Mutations at the interface of a nanobody designed against an archaeal RelE/ParE family toxin

The target was an archaeal toxin of the RelE/ParE family, from a type II toxin-antitoxin system. The site comprised an N-terminal strand, two helices and the loops joining them. All structures were computed, and the direction of each change in binding was likewise a prediction that no measurement confirmed.

Target sequence: MTFTVTLASQPRKFIKKLSEPNLARVFKKLDALSSNPLPKGAKIVEGRREKTYRVRAGDIRILYTVFWEEKVVLISIIDRRPTAYR

Starting nanobody (VHH) sequence: QVQLQESGGGLVQAGGSLRLSCAASGSISQYLAGGWYRQAPGKLRELVAAINSTGNKYYADSVKGRFTISRDNAKNTVYLQMNSLKAEDTAVYYCNALRDDGDGLQLYWGQGTQVTVSS

Predicted complex (target, then binder):
């Protein structure tokens, strides 16, 4: 099953700044989402108008919506979550 | 619509070299990031190397020192120079790229090119 991964404007800016090791982490996660938009560890984000899922790539979170009929994954946010301790 | 086409695969003796190319064509687009994956029979697809638009690079530990990723923006092409090839490098190699064609950023995949390393 193959989904088209499309990214909004905010994720574009984030990706331009990526360096090792986060470049690899994010790329691997985008590849995984194109094959299976509900991978192990995906969670629903409550309180959103659109059904929104979240996955993590290290300390980076990726928020996305799945358009099942169109076979599209729309990445709306990629950012580094605030961390206290890891 | 953007299309990615891999080339440069083939059969090579162990210790030899190959250069893979991933050329983008179709709609005008700007490169943000991309890379090379490989998949051997019975194995999961793995990320081999990646490069973003500002020149930051990643290499898998298994290929560090032997493989080099590079990009020619004028030709819309990403290269993977593979030196000191080993039998375990035998796989189908796929490129991908995140490209912005004005309507948004999308992840594109090539069809793959076979690399076979004989002893």
């Amino acid at each position: 099953m193959t989904f088209t991964v499309t990214l909004a404007s905010q994720p574009r800016k984030f990706i331009k700044k990526l360096s090792e090791p986060n470049l690899a982490r994010v790329f691997k996660k985008l590849d995984a989402l194109s094959s299976n938009p509900l991978p192990k560890g995906a969670k629903i984000v409550e309180g959103r108008r659109e059904k929104t899922y979240r996955v993590r790539a290290g300390d980076i979170r990726i928020l996305y919506t799945v358009f099942w009929e169109e076979k599209v994954v729309l990445i709306s946010i990629i950012d580094r979550r605030p961390t206290a301790y890891r | 619509q953007v299309q990615l086409q891999e080339s440069g695969g083939g059969l090579v003796q162990a210790g030899g070299s190959l250069r893979l190319s991933c050329a983008a064509s179709g709609s005008i687009s700007q490169y943000l990031a991309g890379g090379w994956y490989r998949q051997a029979p019975g194995k999961l697809r793995e990320l081999v190397a990646a490069i973003n638009s500002t020149g930051n690079k990643y290499y898998a530990d298994s290929v560090k020192g032997r493989f080099t990723i590079s990009r020619d923006n004028a030709k819309n092409t990403v290269y993977l120079q593979m030196n000191s090839l080993k039998a375990e490098d035998t796989a189908v190699y796929y490129c991908n790229a995140l490209r912005d064609d004005g309507d948004g950023l999308q992840l594109y995949w090539g069809q793959g090119t076979q690399v076979t390393v004989s002893s």

Residues were numbered sequentially along each chain, not by an antibody scheme. In the starting model, binder Leu105 and Leu107 of CDR3 formed backbone hydrogen bonds with Leu7 and Val5 of the target strand. On the first target helix, Arg12 formed a salt bridge with binder Asp100. Binder Ala33 and Leu98 met the hydrophobic surface around Phe27 of the second helix, while CDR2 reached the loop at target Leu18 to Glu20. Framework residues Tyr37, Arg45 and Trp109 contacted target Asp31. All mutations were in the binder, and each variant was built from and compared with the template, the best design up to that point.

1. p.Leu98Ser was predicted to be highly damaging. In CDR3, Leu98 had rested against target Ile15, Phe27 and Leu30, whereas the serine variant could not be docked with confidence. A small polar side chain probably left this hydrophobic patch poorly covered. The starting design remained the template.

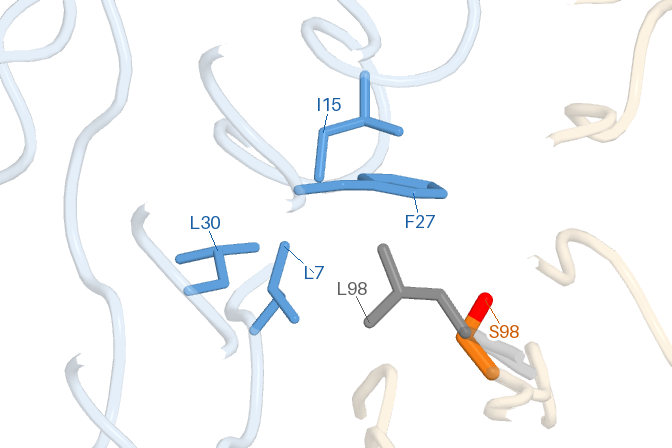
p.Leu98Ser with target Leu7, Ile15, Phe27 and Leu30; close-ups show the old side chain in gray, the new one in orange and target residues in blue. Only one of the repeated predictions is pictured each time, with dashes for its possible hydrogen bonds; the text counts only contacts that most of the models share.

2. p.Asp100Glu was expected to enhance affinity. Like the aspartate, the glutamate at this CDR3 position lay against target Arg12 and formed a salt bridge with it. The contacts therefore did not explain the gain, although an extra methylene may have let the carboxylate approach more comfortably. This variant became the template.

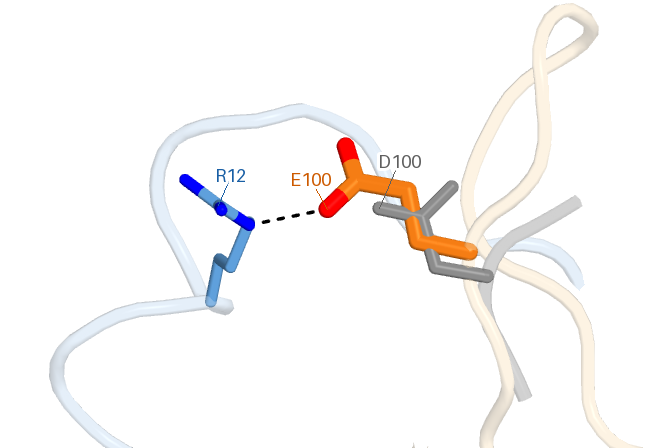
p.Asp100Glu beside target Arg12.

3. p.Asn56Arg was predicted to diminish binding sharply. Asn56 of CDR2 had touched target Leu18 and Ser19 and hydrogen-bonded to the Leu18 backbone. Arginine found no stable partner, and binder Asn52 also lost its bond to the backbone of target Ile15. The long, charged side chain seemed ill suited to a short-range interaction with this loop. The mutation was discarded.

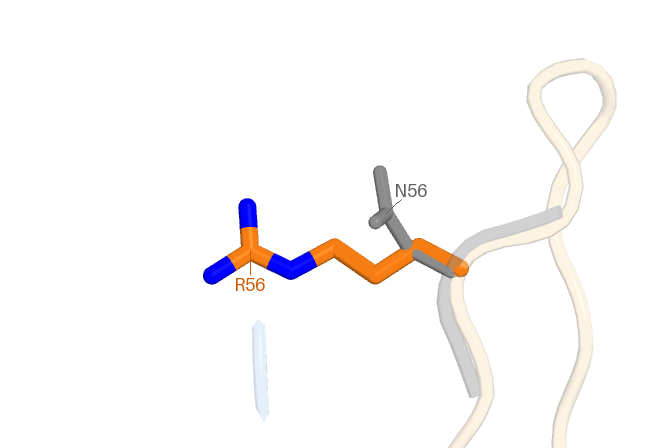
p.Asn56Arg, with the old binder overlaid on the new pose and no target residue near enough to be drawn.

4. With p.Ala33Arg, predicted binding was greatly reduced. The methyl group of Ala33 in CDR1 had sat against target Phe27, and no reliable complex emerged with arginine. Bulk and charge were both likely to be unwelcome beside the aromatic ring. Alanine was retained.

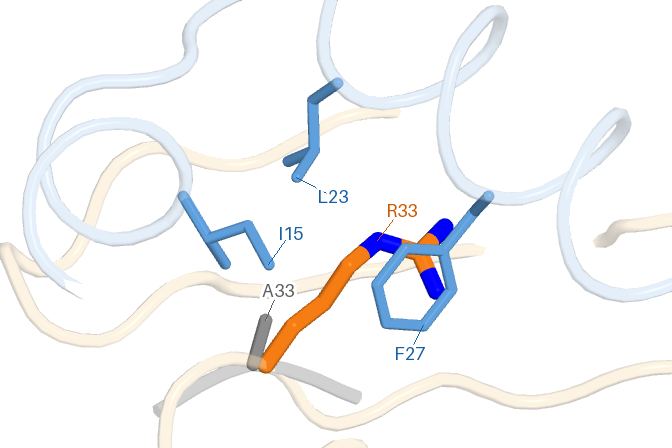
p.Ala33Arg overlaid on the earlier design's pose, with target Ile15, Leu23 and Phe27.

5. p.Ala33Leu was expected to reduce affinity. Leucine kept the contact with target Phe27 and added one with Leu23, but the surroundings rearranged. Binder Leu47 and Ala50 gained contact with Phe27, while Leu98 lost it, Ala50 left target Leu23, and Tyr37 lost its hydrogen bond to the Phe27 backbone. Even a hydrophobic enlargement apparently displaced neighbors, and the template stood.

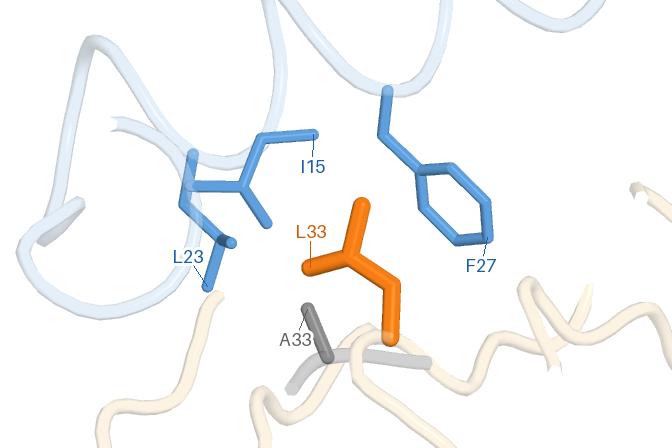
p.Ala33Leu with target Ile15, Leu23 and Phe27.

6. p.Asn56Ser/p.Tyr58Ile was predicted to be severely damaging. In the template, these CDR2 residues had supplied a hydrogen bond to the backbone of target Leu18 and an aromatic surface against target Glu20 and Ala24, respectively. The variant had no dependable binding pose. Shorter side chains may have fallen short of these partners, but the two effects could not be separated. Neither mutation was kept.

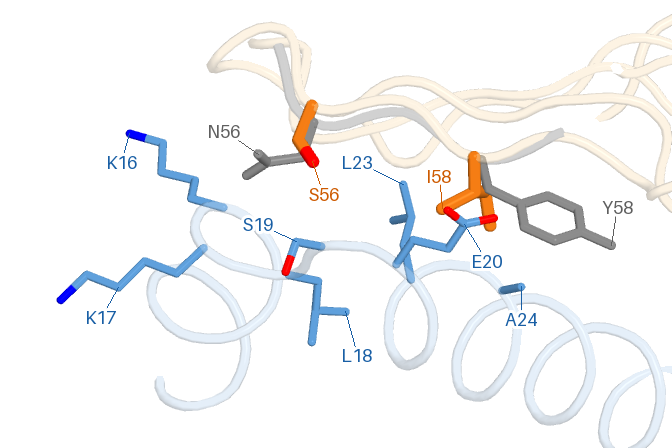
p.Asn56Ser/p.Tyr58Ile overlaid on the earlier design's pose, with target Lys16 to Glu20, Leu23 and Ala24.

7. p.Gly34Asn/p.Asn52Arg was expected to reduce affinity substantially. Gly34 of CDR1 had only grazed target Phe27, whereas Asn52 of CDR2 had hydrogen-bonded to the backbone of target Ile15, Lys16 and Leu18. The variant's placement on the target was uncertain. Loss of the compact amide at the helix end was one plausible cause and crowding at position 34 another. The template was unchanged.

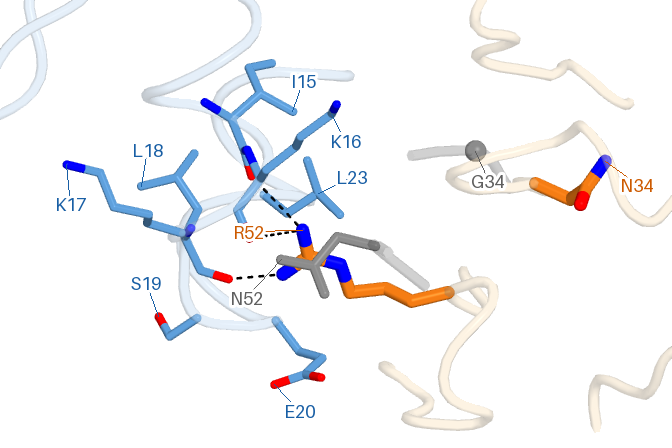
p.Gly34Asn/p.Asn52Arg with target Ile15 to Glu20 and Leu23.

8. For p.Gly34Arg/p.Leu107Ser, predicted binding was much reduced. Leu107 of CDR3 had engaged target Val5 through both backbone hydrogen bonding and packing, and Gly34 had lain at the edge of target Phe27. No convincing complex was obtained. Serine could in principle keep the backbone pairing but would offer little hydrophobic cover; its effect was not separable from that of the arginine. Both were rejected.

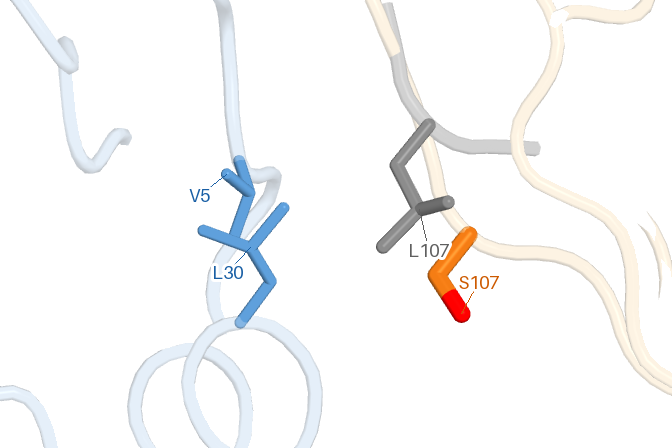
p.Leu107Ser with target Val5 and Leu30.

9. p.Gly34Lys alone was predicted to be strongly damaging. Like glycine, lysine made only marginal contact with target Phe27. Binder Ala50 gained contact with Phe27 and Leu98 with target Leu30, so the contacts did not account for the decline. The side chain may have been hard to accommodate within the binder itself. Glycine stayed.

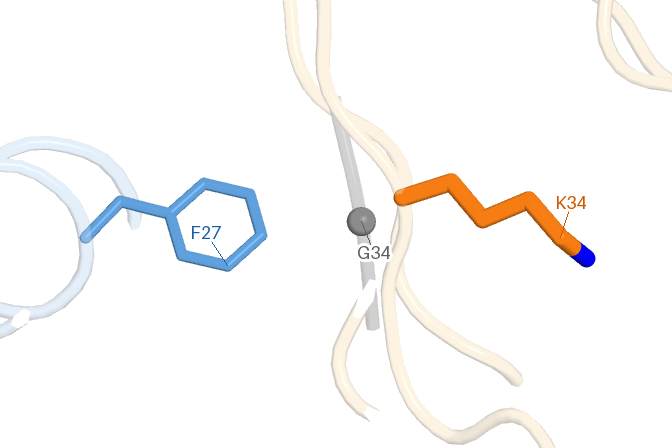
p.Gly34Lys near target Phe27.

10. p.Gly34Arg/p.Asn56Ser was predicted to diminish binding markedly. Arg34 scarcely reached target Phe27, and Ser56 merely brushed target Glu20, lacking the asparagine's bond to Leu18. Binder Asn52 lost its bonds to target Ile15 and Lys16, and Leu32 lost target Arg12. New contacts, including a salt bridge from Glu100 to target Lys16, evidently did not compensate. Neither mutation could be singled out, and neither was carried forward.

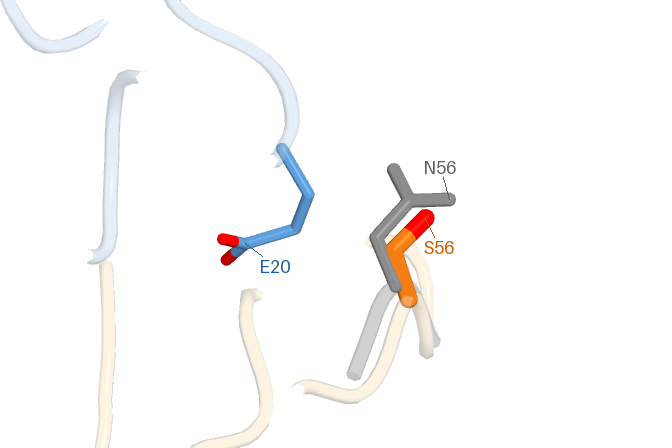
p.Asn56Ser near target Glu20, with the old binder overlaid on the new pose.

11. p.Gly34Ala was expected to reduce affinity greatly. Alanine remained on the fringe of target Phe27, while binder Tyr37 and Leu47 gained contact with that residue. These contacts offered no explanation. Since even a methyl group was costly, position 34 probably required the minimal volume or backbone freedom of glycine, which was retained.

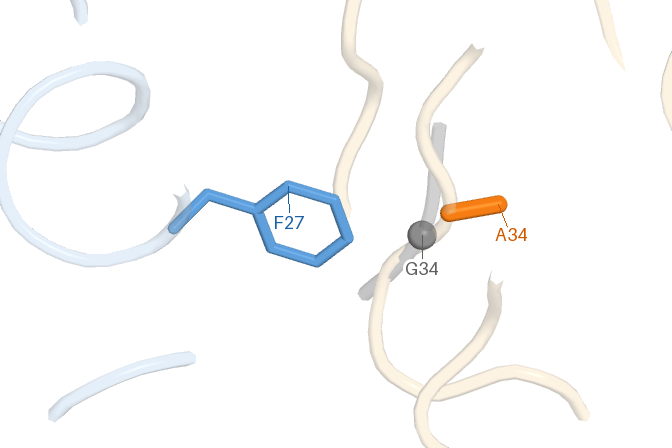
p.Gly34Ala near target Phe27.

12. p.Ser53Trp was predicted to be very damaging. Ser53 of CDR2 had hardly touched target Lys16, whereas tryptophan lay against it and binder Glu100 gained a salt bridge to it. However, Asn52 lost its bonds to the backbone of target Ile15 and Lys16, and Leu32 lost target Arg12. The bulky indole may have pushed the binder out of register with the helix end. It was not adopted.

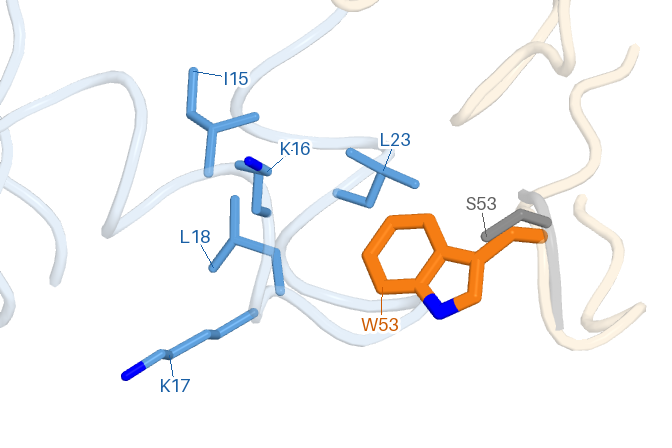
p.Ser53Trp with target Ile15 to Leu18 and Leu23, with the old binder overlaid on the new pose.

13. With p.Leu32Asp/p.Tyr58Met, predicted binding was reduced. In CDR1, Asp32 formed a salt bridge with target Arg12 but gave up the leucine's packing on Ile15 and Lys16. Met58 kept the tyrosine's contacts with target Glu20 and Ala24 and added Leu23, while binder Asn52 lost its bond to the Lys16 backbone. Lost hydrophobic cover may have outweighed the new charge pair, though neither mutation was tested alone. The template was kept.

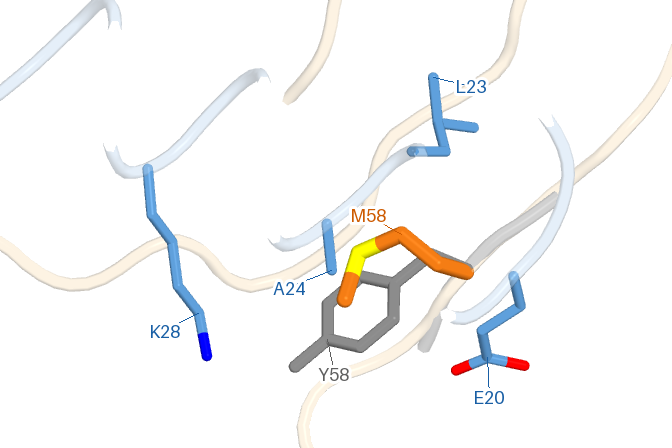
p.Tyr58Met with target Glu20, Leu23, Ala24 and Lys28.

14. p.Leu105Ala was predicted to boost binding strongly. In CDR3, alanine preserved both the backbone hydrogen bonding and the packing with target Leu7. Elsewhere, binder Glu100 gained a salt bridge to target Lys16, Arg45 a hydrogen bond to Ser35, and Asn52 a contact with Leu23. The binder-to-target contacts Leu32–Arg12, Ala50–Leu23 and Asn52–Ile15 were lost. The smaller side chain may have let the binder settle better while keeping the strand pairing. This variant became the template.

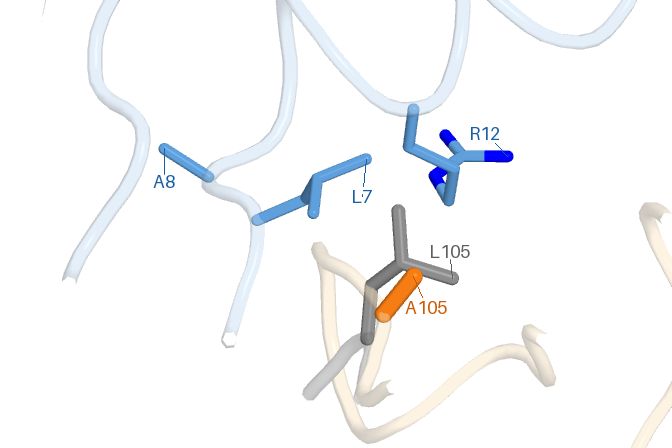
p.Leu105Ala with target Leu7, Ala8 and Arg12.

15. p.Gly104His was predicted to diminish binding. Gly104 of CDR3 had lightly skirted target Leu7 to Ser9 and Arg12, whereas histidine rested on Thr6. Binder Leu32, Asn52 and Thr54 gained contacts along the first target helix, but Tyr37, Arg45 and Asn52 lost contacts with the second, at Phe27, Ser35 and Leu23. A side chain here possibly tilted the binder. Glycine was retained.

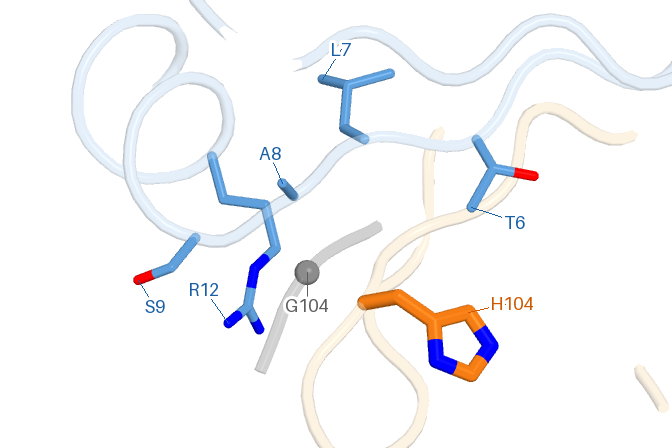
p.Gly104His with target Thr6 to Ser9 and Arg12.

16. p.Gly35Phe was expected to reduce affinity sharply. Gly35 of CDR1 had made little contact with target Phe27, and phenylalanine packed directly on it. In exchange, binder Asn96 and Leu107 lost contact with Phe27, and Tyr37 lost its hydrogen bond to that residue's backbone. The added ring appeared to occupy space that the target's ring needed. The template was unchanged.

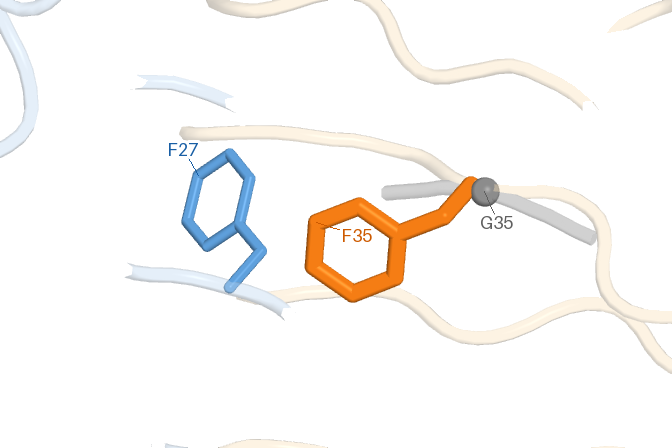
p.Gly35Phe beside target Phe27.

17. p.Gly104Asn was predicted to be damaging. Of the glycine's light contacts, asparagine kept only that with target Arg12. Binder Ala105 no longer packed on target Leu7, nor Asn52 on Leu23, although Leu32 and Asn52 gained contacts on the first target helix. Together with the histidine variant, this suggested that glycine helped CDR3 turn into its strand pairing. The mutation was dropped.

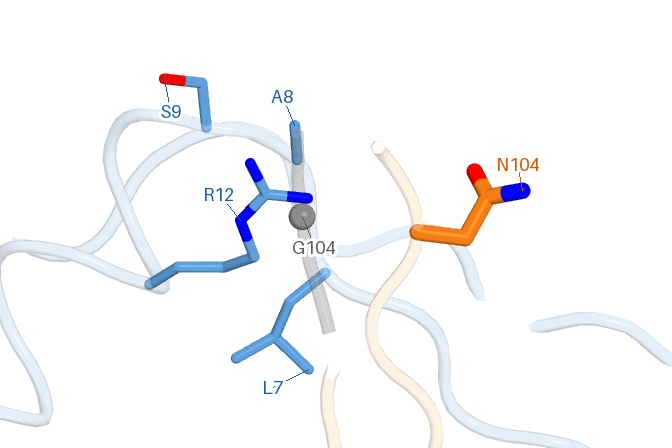
p.Gly104Asn with target Leu7 to Ser9 and Arg12.

18. p.Leu98Ile/p.Gln106Ile was predicted to be advantageous. In CDR3, Leu98 had by now been lying against target Leu7 and Ile15; Ile98 met Phe27 instead. Ile106 only skimmed target Thr4 to Thr6, where glutamine had packed on both threonines. Binder Ala50 gained contact with Phe27, while Leu107 lost it, Tyr37 lost its bond to the Phe27 backbone, and Ala105 lost its packing on Leu7. Better fit at position 98 or isoleucine's preference for strands could have contributed, but neither mutation was isolated. Both entered the template.

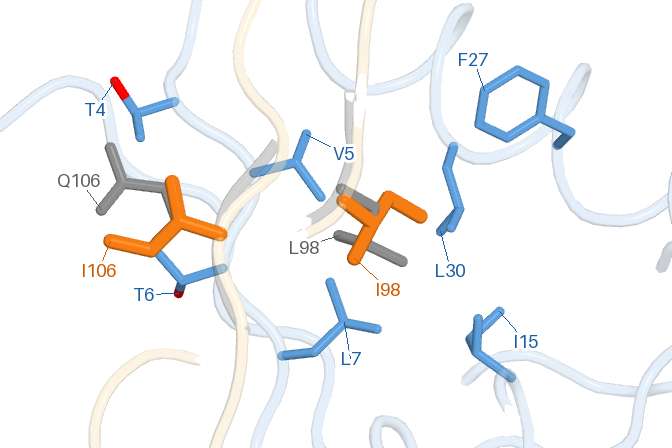
p.Leu98Ile/p.Gln106Ile with target Thr4 to Leu7, Ile15, Phe27 and Leu30.

19. p.Leu32Ile was predicted to be tolerated, with binding essentially unchanged. Isoleucine kept the leucine's contacts with target Arg12 and Lys16 and added Ile15, and binder Thr54 gained a hydrogen bond to the Lys16 backbone. Either aliphatic isomer seemed able to cover the nonpolar stems of these basic residues. The template kept leucine.

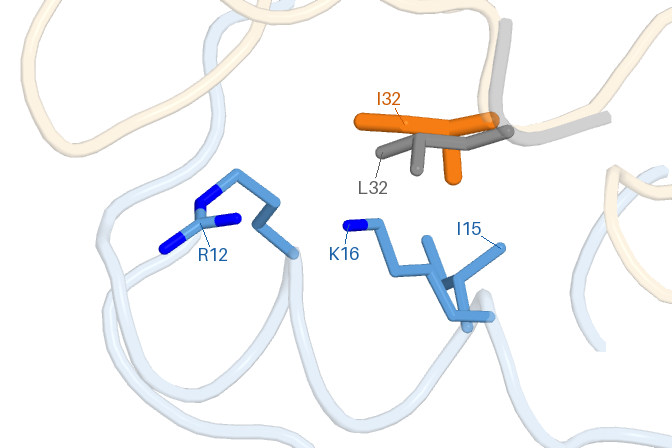
p.Leu32Ile with target Arg12, Ile15 and Lys16.

The best design overall was that of variant 18, carrying p.Leu98Ile/p.Asp100Glu/p.Leu105Ala/p.Gln106Ile. Its interface was modelled with confidence, and its predicted binding was greatly improved over the starting design.

Final sequence: QVQLQESGGGLVQAGGSLRLSCAASGSISQYLAGGWYRQAPGKLRELVAAINSTGNKYYADSVKGRFTISRDNAKNTVYLQMNSLKAEDTAVYYCNAIREDGDGAILYWGQGTQVTVSS

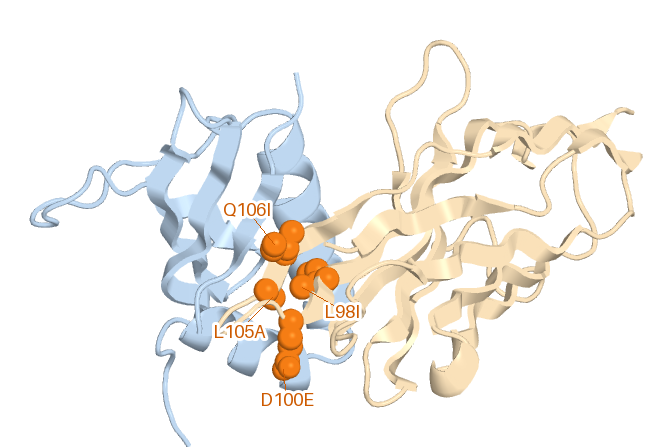
The final complex, with the target in pale blue, the binder in pale orange and side chains that differ from the start as orange spheres.

The predictions favored a binder whose CDR3 paired with the target strand, through the backbones of Ala105 and Leu107 to target Leu7 and Val5. Alanine was much preferred to leucine at position 105, and glycine to histidine or asparagine at 104. Around target Phe27, they favored a hydrophobic lining of binder Leu47, Ala50 and leucine or isoleucine at 98, with room left by Ala33, Gly34 and Gly35. Binder Tyr37 and Trp109 covered target Asp31, and Tyr58 covered Glu20 and Ala24, though these positions were not varied individually.

At target Arg12 and Lys16, the favored partners were glutamate at binder position 100 and an aliphatic residue at 32. At the loop around target Leu18 and Ser19, the models favored keeping the compact polar residues Asn52, Ser53 and Asn56. They disfavored a small polar residue at 98, bulk at 53, arginine at 56 and every enlargement tried at 33 to 35. An added contact or salt bridge often came with weaker predicted binding, so the predictions favored side chains that fitted without displacing their neighbors.